Substitutions in a minibinder against the Albugo protein AlNc14C3G490

Target sequence, possibly one domain of the protein: MPTDSELLKVAALMVMRAKAIQNRLLTVQNSIRCESLEIEILEEETLNSENRLREIEIYIVEVQEDMDACHSGMTYQEYSSELRELQAERHGELDLLQQSFLMRKSHEEKKRELEVNEASLQTNLKELHMQCCNLWDWVSQTSQHAITPPLKCL

Starting binder, 79 residues: RRRLRYLRRRYRYLNGRIRRIARALADQGGGDPSSRRFRRRILRYLKRAQRKAKRKLLRAARDDDDDDDDDDDDEEFEA

Computed backbone of the complex, before any changes:
Amino acid sequence: MPTDSELLKVAALMVMRAKAIQNRLLTVQNSIRCESLEIEILEEETLNSENRLREIEIYIVEVQEDMDACHSGMTYQEYSSELRELQAERHGELDLLQQSFLMRKSHEEKKRELEVNEASLQTNLKELHMQCCNLWDWVSQTSQHAITPPLKCL
Amino acid sequence: RRRLRYLRRRYRYLNGRIRRIARALADQGGGDPSSRRFRRRILRYLKRAQRKAKRKLLRAARDDDDDDDDDDDDEEFEA
Repeated sequence: MPTDSELLKVAALMVMRAKAIQNRLLTVQNSIRCESLEIEILEEETLNSENRLREIEIYIVEVQEDMDACHSGMTYQEYSSELRELQAERHGELDLLQQSFLMRKSHEEKKRELEVNEASLQTNLKELHMQCCNLWDWVSQTSQHAITPPLKCL
Repeated sequence: RRRLRYLRRRYRYLNGRIRRIARALADQGGGDPSSRRFRRRILRYLKRAQRKAKRKLLRAARDDDDDDDDDDDDEEFEA
């Protein structure tokens, strides 16, 4: 049969472990918040790049039509130079769009991993709380009266 | 005319986007190093695009020779 001194040591160890789990849980929760902010920023940048690509594509078509319809408003070399610069801008935006998408997916994967870790820590804390309640239920059976455990049970 | 409207819209758009990215760099400071490097690369790209757009806009405004007698847009866009 455990002594009161042994029960106090077990209770102290459970409290220390619960505090450690709570501290890790706060760290994980803050990391989830940071990842969510990064994802939001990258989503906005994706939309910005998509909007700009649409505008560049429209203008490329307009320049091509002007070039095809008129051989005298600007020189052919001036139209060709304008189109070349527009295509370079288009490729730059496509590159940014791809990189924003890949970075966003990387942050989404990190967030999912953190959420799994959060759920695991919450489960461990709940199990520890239940172990504390079971310990005090066992003690209260020897005393003939219900005793409130040091950590509240659900 | 179409070209001027396109260049004005694009310059305004680039200014807004540059401002948002610069704020994100200043406010978050932190993020991980690869997010900061990515934001700096975007900012460099956007600033190059902004300088090009400004040059094209100013050149197009000059070439317009300009029966644009009620045009205060150029003065406001400099802000």

The site lay on target helices rich in acidic residues, including E38, E44, E45, E55, E62, D66, E82, E85, E89 and E93. Among them sat the basic R52 and nonpolar patches around I41, Y59, L96 and M103. The binder presented two helices joined by a loop. The structures and binding effects described here, though plausible, were computed and never measured.

Substitutions always refer to the binder. Each step was compared with the parent sequence, the best design up to that point.

Step 1 changed Y to L at position 13, R to Y at 20 and R to E at 41. With these in place, the binder was predicted to outbind the parent sequence by a wide margin. In the first helix, R20 had formed a salt bridge with target E44, whereas Y20 lay against both E44 and I41. Binder A24 also reached I41, and R9 paired with target E55. Better cover of the nonpolar I41 may have outweighed two losses: L13 gave up the tyrosine's packing on target N48 and R52, and binder E41 lost the hydrogen bond to target Q99. All three substitutions were carried forward.

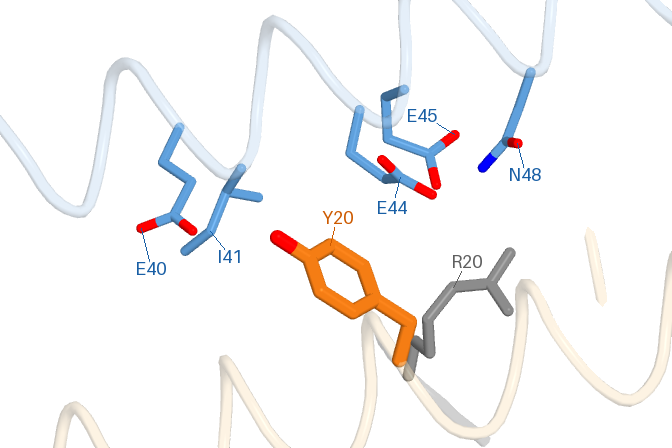
R to Y at position 20 beside target I41 and E44, with the old side chain gray, the new one orange and target residues blue. In every panel, a dashed line is a polar contact in that particular model; the discussion ignores those that don't recur across predictions.

Step 2 changed R to P at position 3, R to Q at 10, R to M at 17 and S to F at 34. Provided these were present, the binder's predicted hold loosened sharply, and no reliable pose emerged. The three arginines had formed salt bridges with target E82, E89, E45 and E93, which neutral residues could not replace. Proline may also have disturbed the first helix.

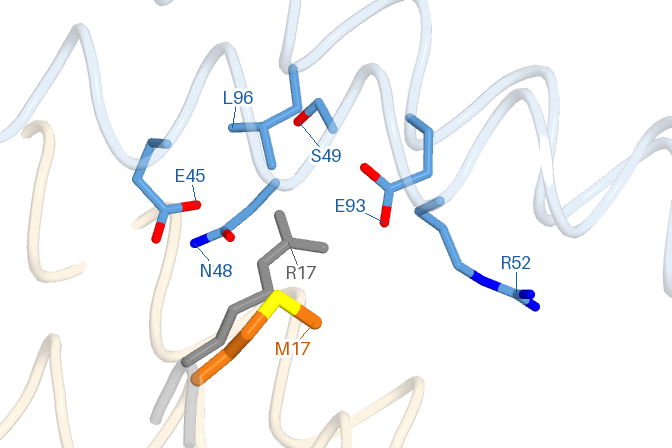
R to M at position 17, laid onto the parent's pose, near target E45, N48, S49 and E93.

Step 3 changed Y to S at position 20, S to E at 34 and S to T at 35. Predicted affinity, with the parent sequence as reference, decreased greatly. The small S20 lost target I41 and only grazed E44, a plausible cost. At the start of the second helix, E34 rested on target M103 and T35 kept the hydrogen bond to H107, but binder Y6 and R10 both lost contacts with target R52.

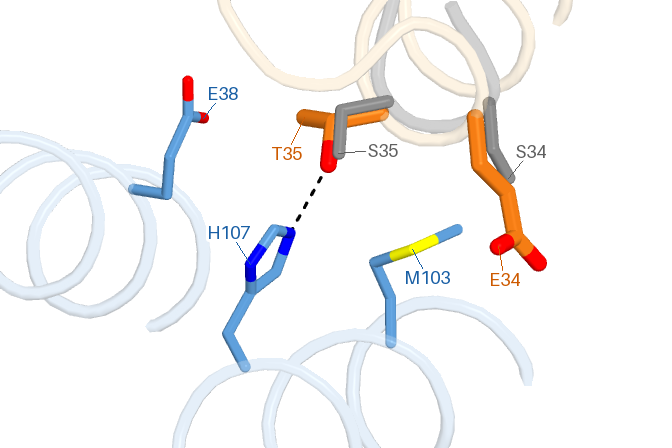
S to E at position 34 and S to T at 35, with target E38, M103 and H107.

Step 4 changed R to L at position 9, R to Y at 10, Y to L at 20 and A to S at 24. With these in place, the modelled binder appeared to underperform the parent sequence badly. L9 and Y10 gave up salt bridges to target E55 and E89, and a hydrogen bond from Y10 to target R52 apparently did not compensate. L20 touched target E44 but not I41, although S24 kept its own contact with I41.

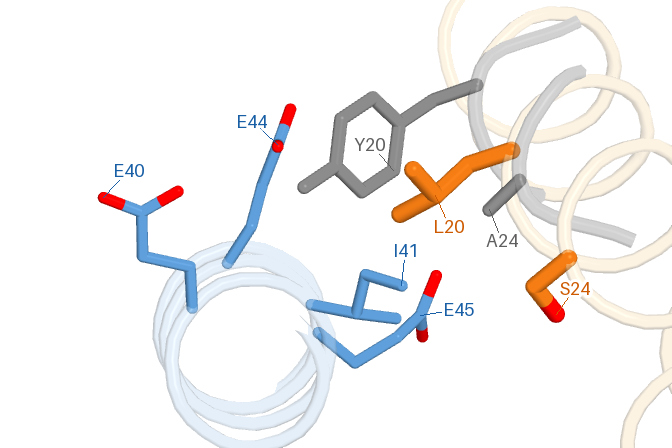
Y to L at position 20 and A to S at 24, facing target I41 and E44.

Step 5 changed R to K at position 2, Y to S at 20 and Y to F at 45. Provided these were present, the computed hold weakened greatly, leaving no trustworthy pose. Binder R2 had engaged target E62 and D66, and lysine kept its charge but not its broad guanidinium group. F45 lacked the hydroxyl that had bonded to target E93, and position 20 again lost its ring. Any of these could have contributed.

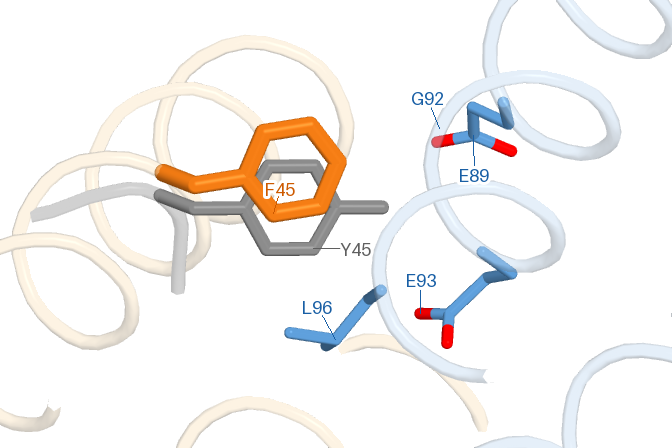
Y to F at position 45, laid onto the parent's pose, among target E89, G92, E93 and L96.

Step 6 changed S to T at position 35 and I to K at 42. Predicted affinity fell far below that of the parent sequence. In the second helix, I42 had packed against target E45 and L96, while K42 formed a salt bridge with E45 and a hydrogen bond with S100. T35 still bonded to target H107. Binder Y6 lost its bond to target R52, and A24 left I41, but the contacts did not readily explain so large a drop.

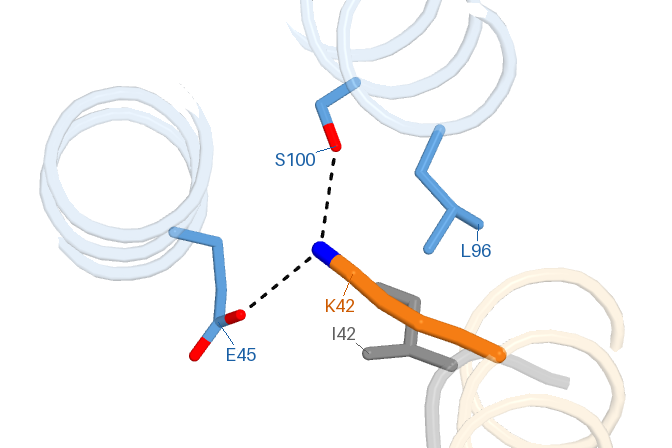
I to K at position 42, with target E45, L96 and S100.

Step 7 changed R to E at position 3 and Y to G at 6. With these in place, the binder was predicted to fall well short of the parent sequence, with no dependable pose. E3 put a negative charge where arginine had paired with target E82. G6 removed a side chain that had packed against target Y59 and bonded to R52, and glycine also tends to destabilize helices.

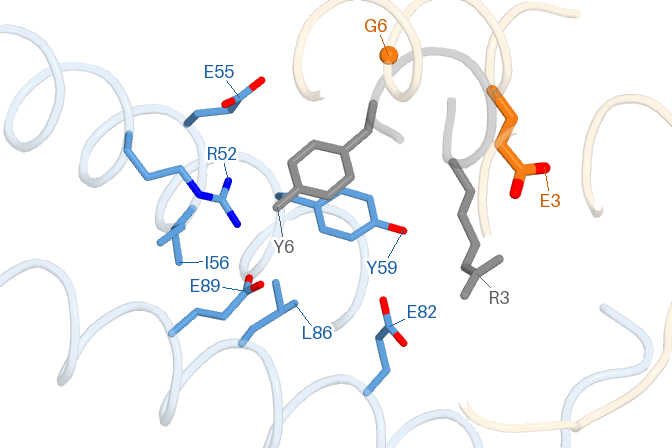
R to E at position 3 and Y to G at 6, laid onto the parent's pose, near target R52, Y59 and E82.

Step 8 changed R to Q at position 17 and I to K at 42. Provided both were present, the predicted hold tightened. Q17 gave up salt bridges to target E45 and E93 and instead hydrogen-bonded to N48. K42 paired with target E45, bonded to S100 and this time also lay against L96. Binder R10 picked up target E93, and R5 reached E62. Lysine may have suited position 42 better once R17 no longer competed for E45, though the absence of T35 also separated this step from step 6. Both substitutions were carried forward.

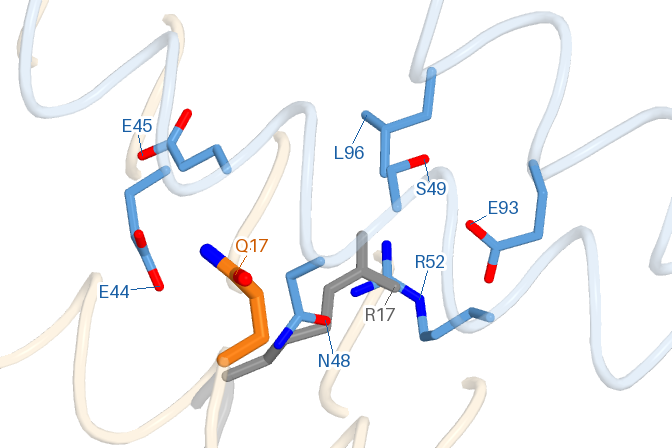
R to Q at position 17, with target E45, N48, S49 and E93.

Step 9 changed D to L at position 27 and S to E at 34. Predicted affinity was roughly maintained, and the parent sequence stayed. Position 27 had no lasting target contact in either form. E34 leaned more fully on target M103, while binder F38 lost target L42. This suggested that E34 had not been the main problem in step 3.

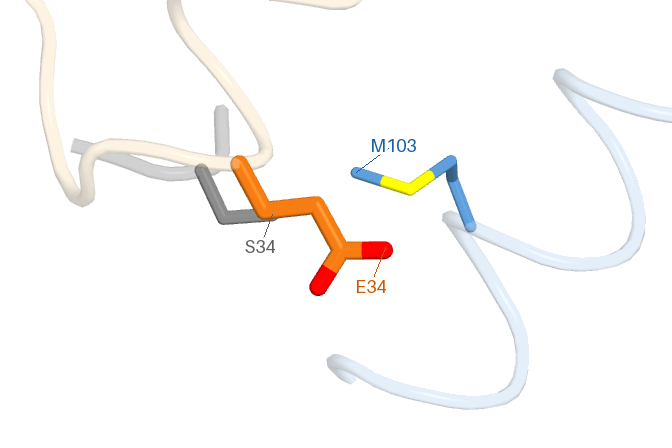
S to E at position 34, beside target M103.

Step 10 changed Y to L at position 6, R to F at 10, K to R at 52 and K to Q at 56. With these in place, the modelled binder greatly underperformed the parent sequence and could not be placed reliably. Y6 had packed among target E55, I56, Y59 and L86 and bonded to E89, a combination beyond leucine. F10 and Q56 removed the charges that had paired with target E85, E89 and E93, probably leaving that acidic cluster poorly matched.

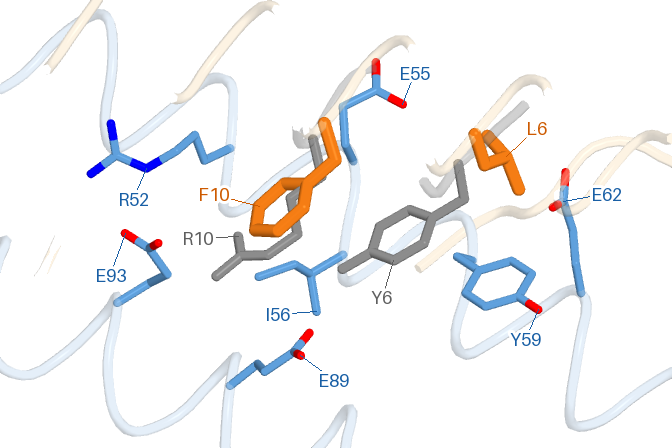
Y to L at position 6 and R to F at 10, laid onto the parent's pose, near target I56, Y59, E89 and E93.

Step 11 changed R to L at position 10, L to E at 13 and K to H at 42. Provided these were present, the expected hold loosened markedly, again without a credible pose. L10 could not pair with target E89 or E93, and the shorter, mostly neutral H42 was a poor stand-in for lysine at target E45. E13 added an acid near target E55, a possible source of repulsion.

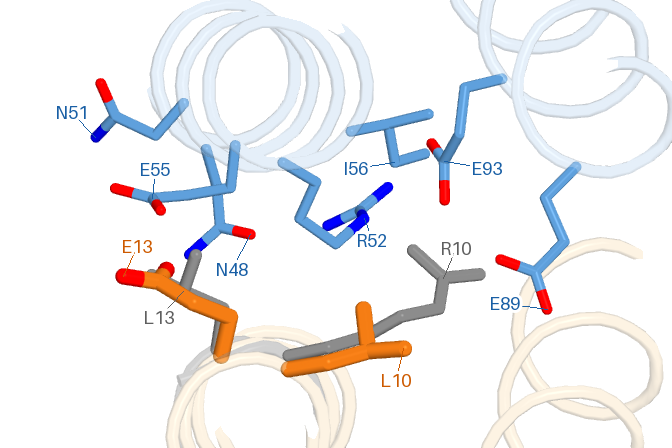
R to L at position 10 and L to E at 13, laid onto the parent's pose, near target R52, E55, E89 and E93.

Step 12 changed Y to F at position 45 and L to H at 46. Computed affinity decreased steeply from that of the parent sequence. F45 kept the packing on target G92 and L96, and H46 gained a hydrogen bond to target E93. However, binder R10 lost its bridge to E93, R2 lost target E65, and Y6 lost target I56. The cost may therefore have come from a shift of the first helix.

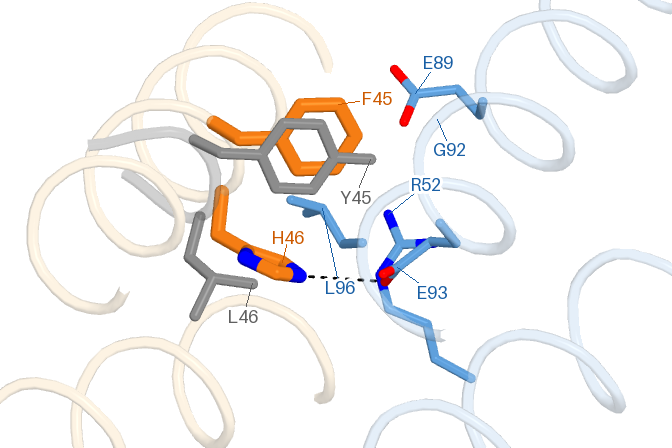
Y to F at position 45 and L to H at 46, with target R52, G92, E93 and L96.

Step 13 changed Q to R at position 17, Y to W at 45 and R to A at 62. With these in place, the binder was predicted to trail the parent sequence by far. The restored R17 paired with target E93, while R10 lost that partner, hinting at competition between the arginines. The bulkier W45 still covered target G92 and L96, but binder Y6 came away from target E55 and I56. Position 62 made no persistent contact before or after.

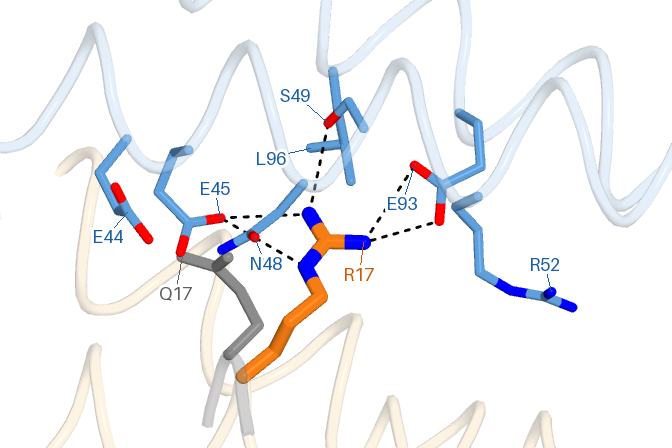
Q to R at position 17, with target N48, S49 and E93.

Step 14 changed L to T at position 13, Q to M at 28, F to L at 38 and E to K at 41. Provided these were present, the predicted hold tightened. T13 traded packing on target N51 and R52 for a hydrogen bond to E55. M28 settled against target L37, E38 and I41, which glutamine had only brushed. L38 kept target Q99 and M103 but lost L42 and S100. K41 bonded to target Q99 and replaced a negative charge facing an acidic partner. Binder Y6 lost some contacts, and no single substitution could be credited. All four were carried forward.

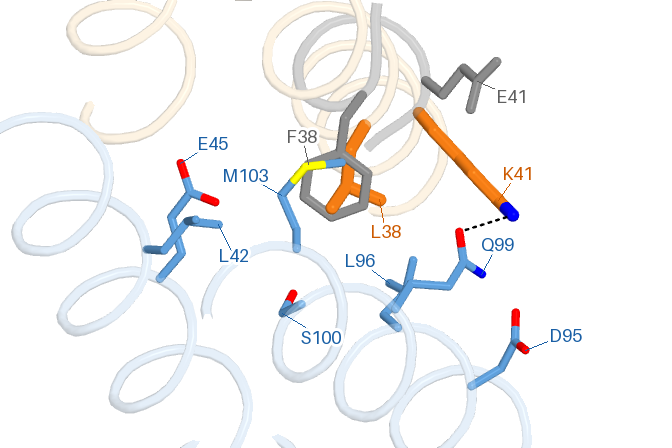
F to L at position 38 and E to K at 41, with target L42, Q99, S100 and M103.

Step 15 changed Y to R at position 20 and L to H at 46. Predicted affinity, relative to the parent sequence, decreased. R20 left target E44 and only skimmed N48, while H46 lost leucine's packing against target R52. Binder R2 and R5 also lost salt bridges to target E65 and E62, suggesting a looser fit along the first helix.

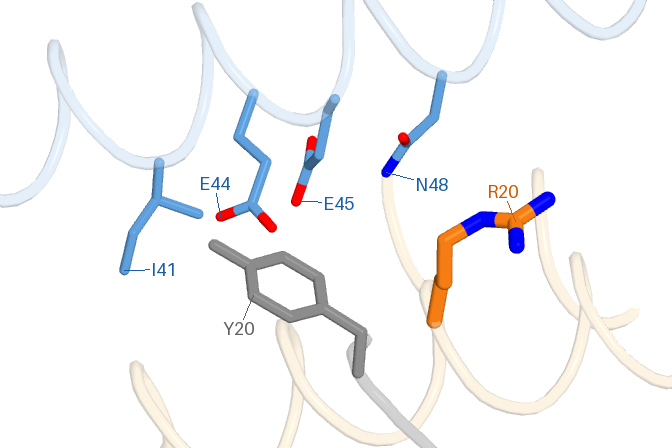
Y to R at position 20, near target E44 and N48.

Step 16 changed Y to R at position 20, G to D at 30 and K to R at 52. With these in place, the modelled binder appeared to match the parent sequence, which was retained. This time R20 formed a salt bridge with target E44. Binder R52 kept the pairing with target E89, the loop residue D30 made no stable contact, and T13 lost target E55. Arginine thus seemed tolerable at position 20, casting suspicion on H46 in step 15.

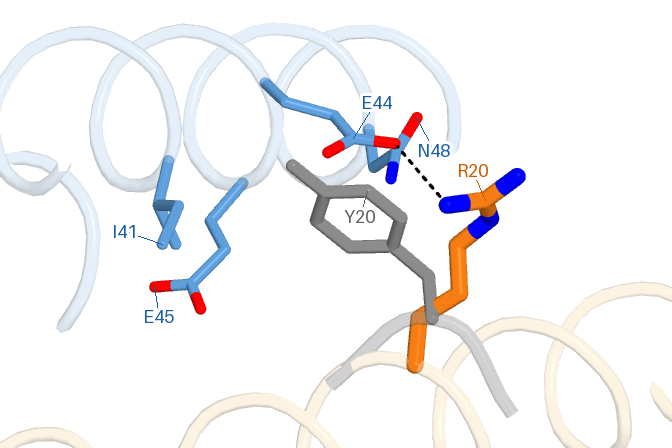
Y to R at position 20, with target I41, E44, E45 and N48.

The best design overall came from step 14. It had a confidently modelled interface and was predicted to bind far better than the start. It combined T13, Q17, Y20, M28, L38, K41 and K42.

Final sequence: RRRLRYLRRRYRTLNGQIRYIARALADMGGGDPSSRRLRRKKLRYLKRAQRKAKRKLLRAARDDDDDDDDDDDDEEFEA

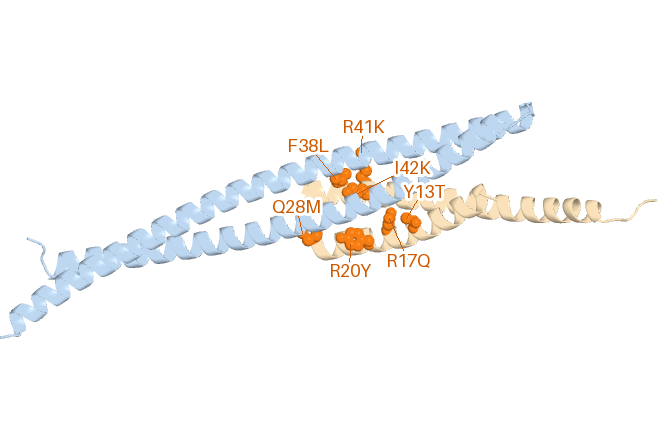
The final complex, with the target pale blue, the binder pale orange and side chains that differ from the start as orange spheres.

The predictions favored positive charges spread along this acidic target. In the first helix, binder R2, R3, R5, R9 and R10 met target E65 and D66, E82, E62, E55 and E89, respectively. In the second, binder R39 and K42 shared target E45, while K52 and K56 met E89 and E85. More charge was not always favored: neutral, hydrogen-bonding Q17 and T13 served beside target N48 and E55, and K42 was part of a gain only alongside Q17.

Between the charges, the predictions favored tyrosine at binder position 6 against target Y59 and L86, and at 45 against G92 and L96. The best design also had methionine at 28 over target L37 and I41, leucine at 38 against M103, leucine at 46 against R52 and serine at 35 bonding to H107. Position 20 suited tyrosine, or possibly arginine, against target E44.

They argued against replacing binder R10, Y6 or Y45, removing the charge of R3, or placing serine or leucine at 20, threonine at 35 or histidine at 46. Each of these was tried only alongside other substitutions, so its individual cost remained an inference.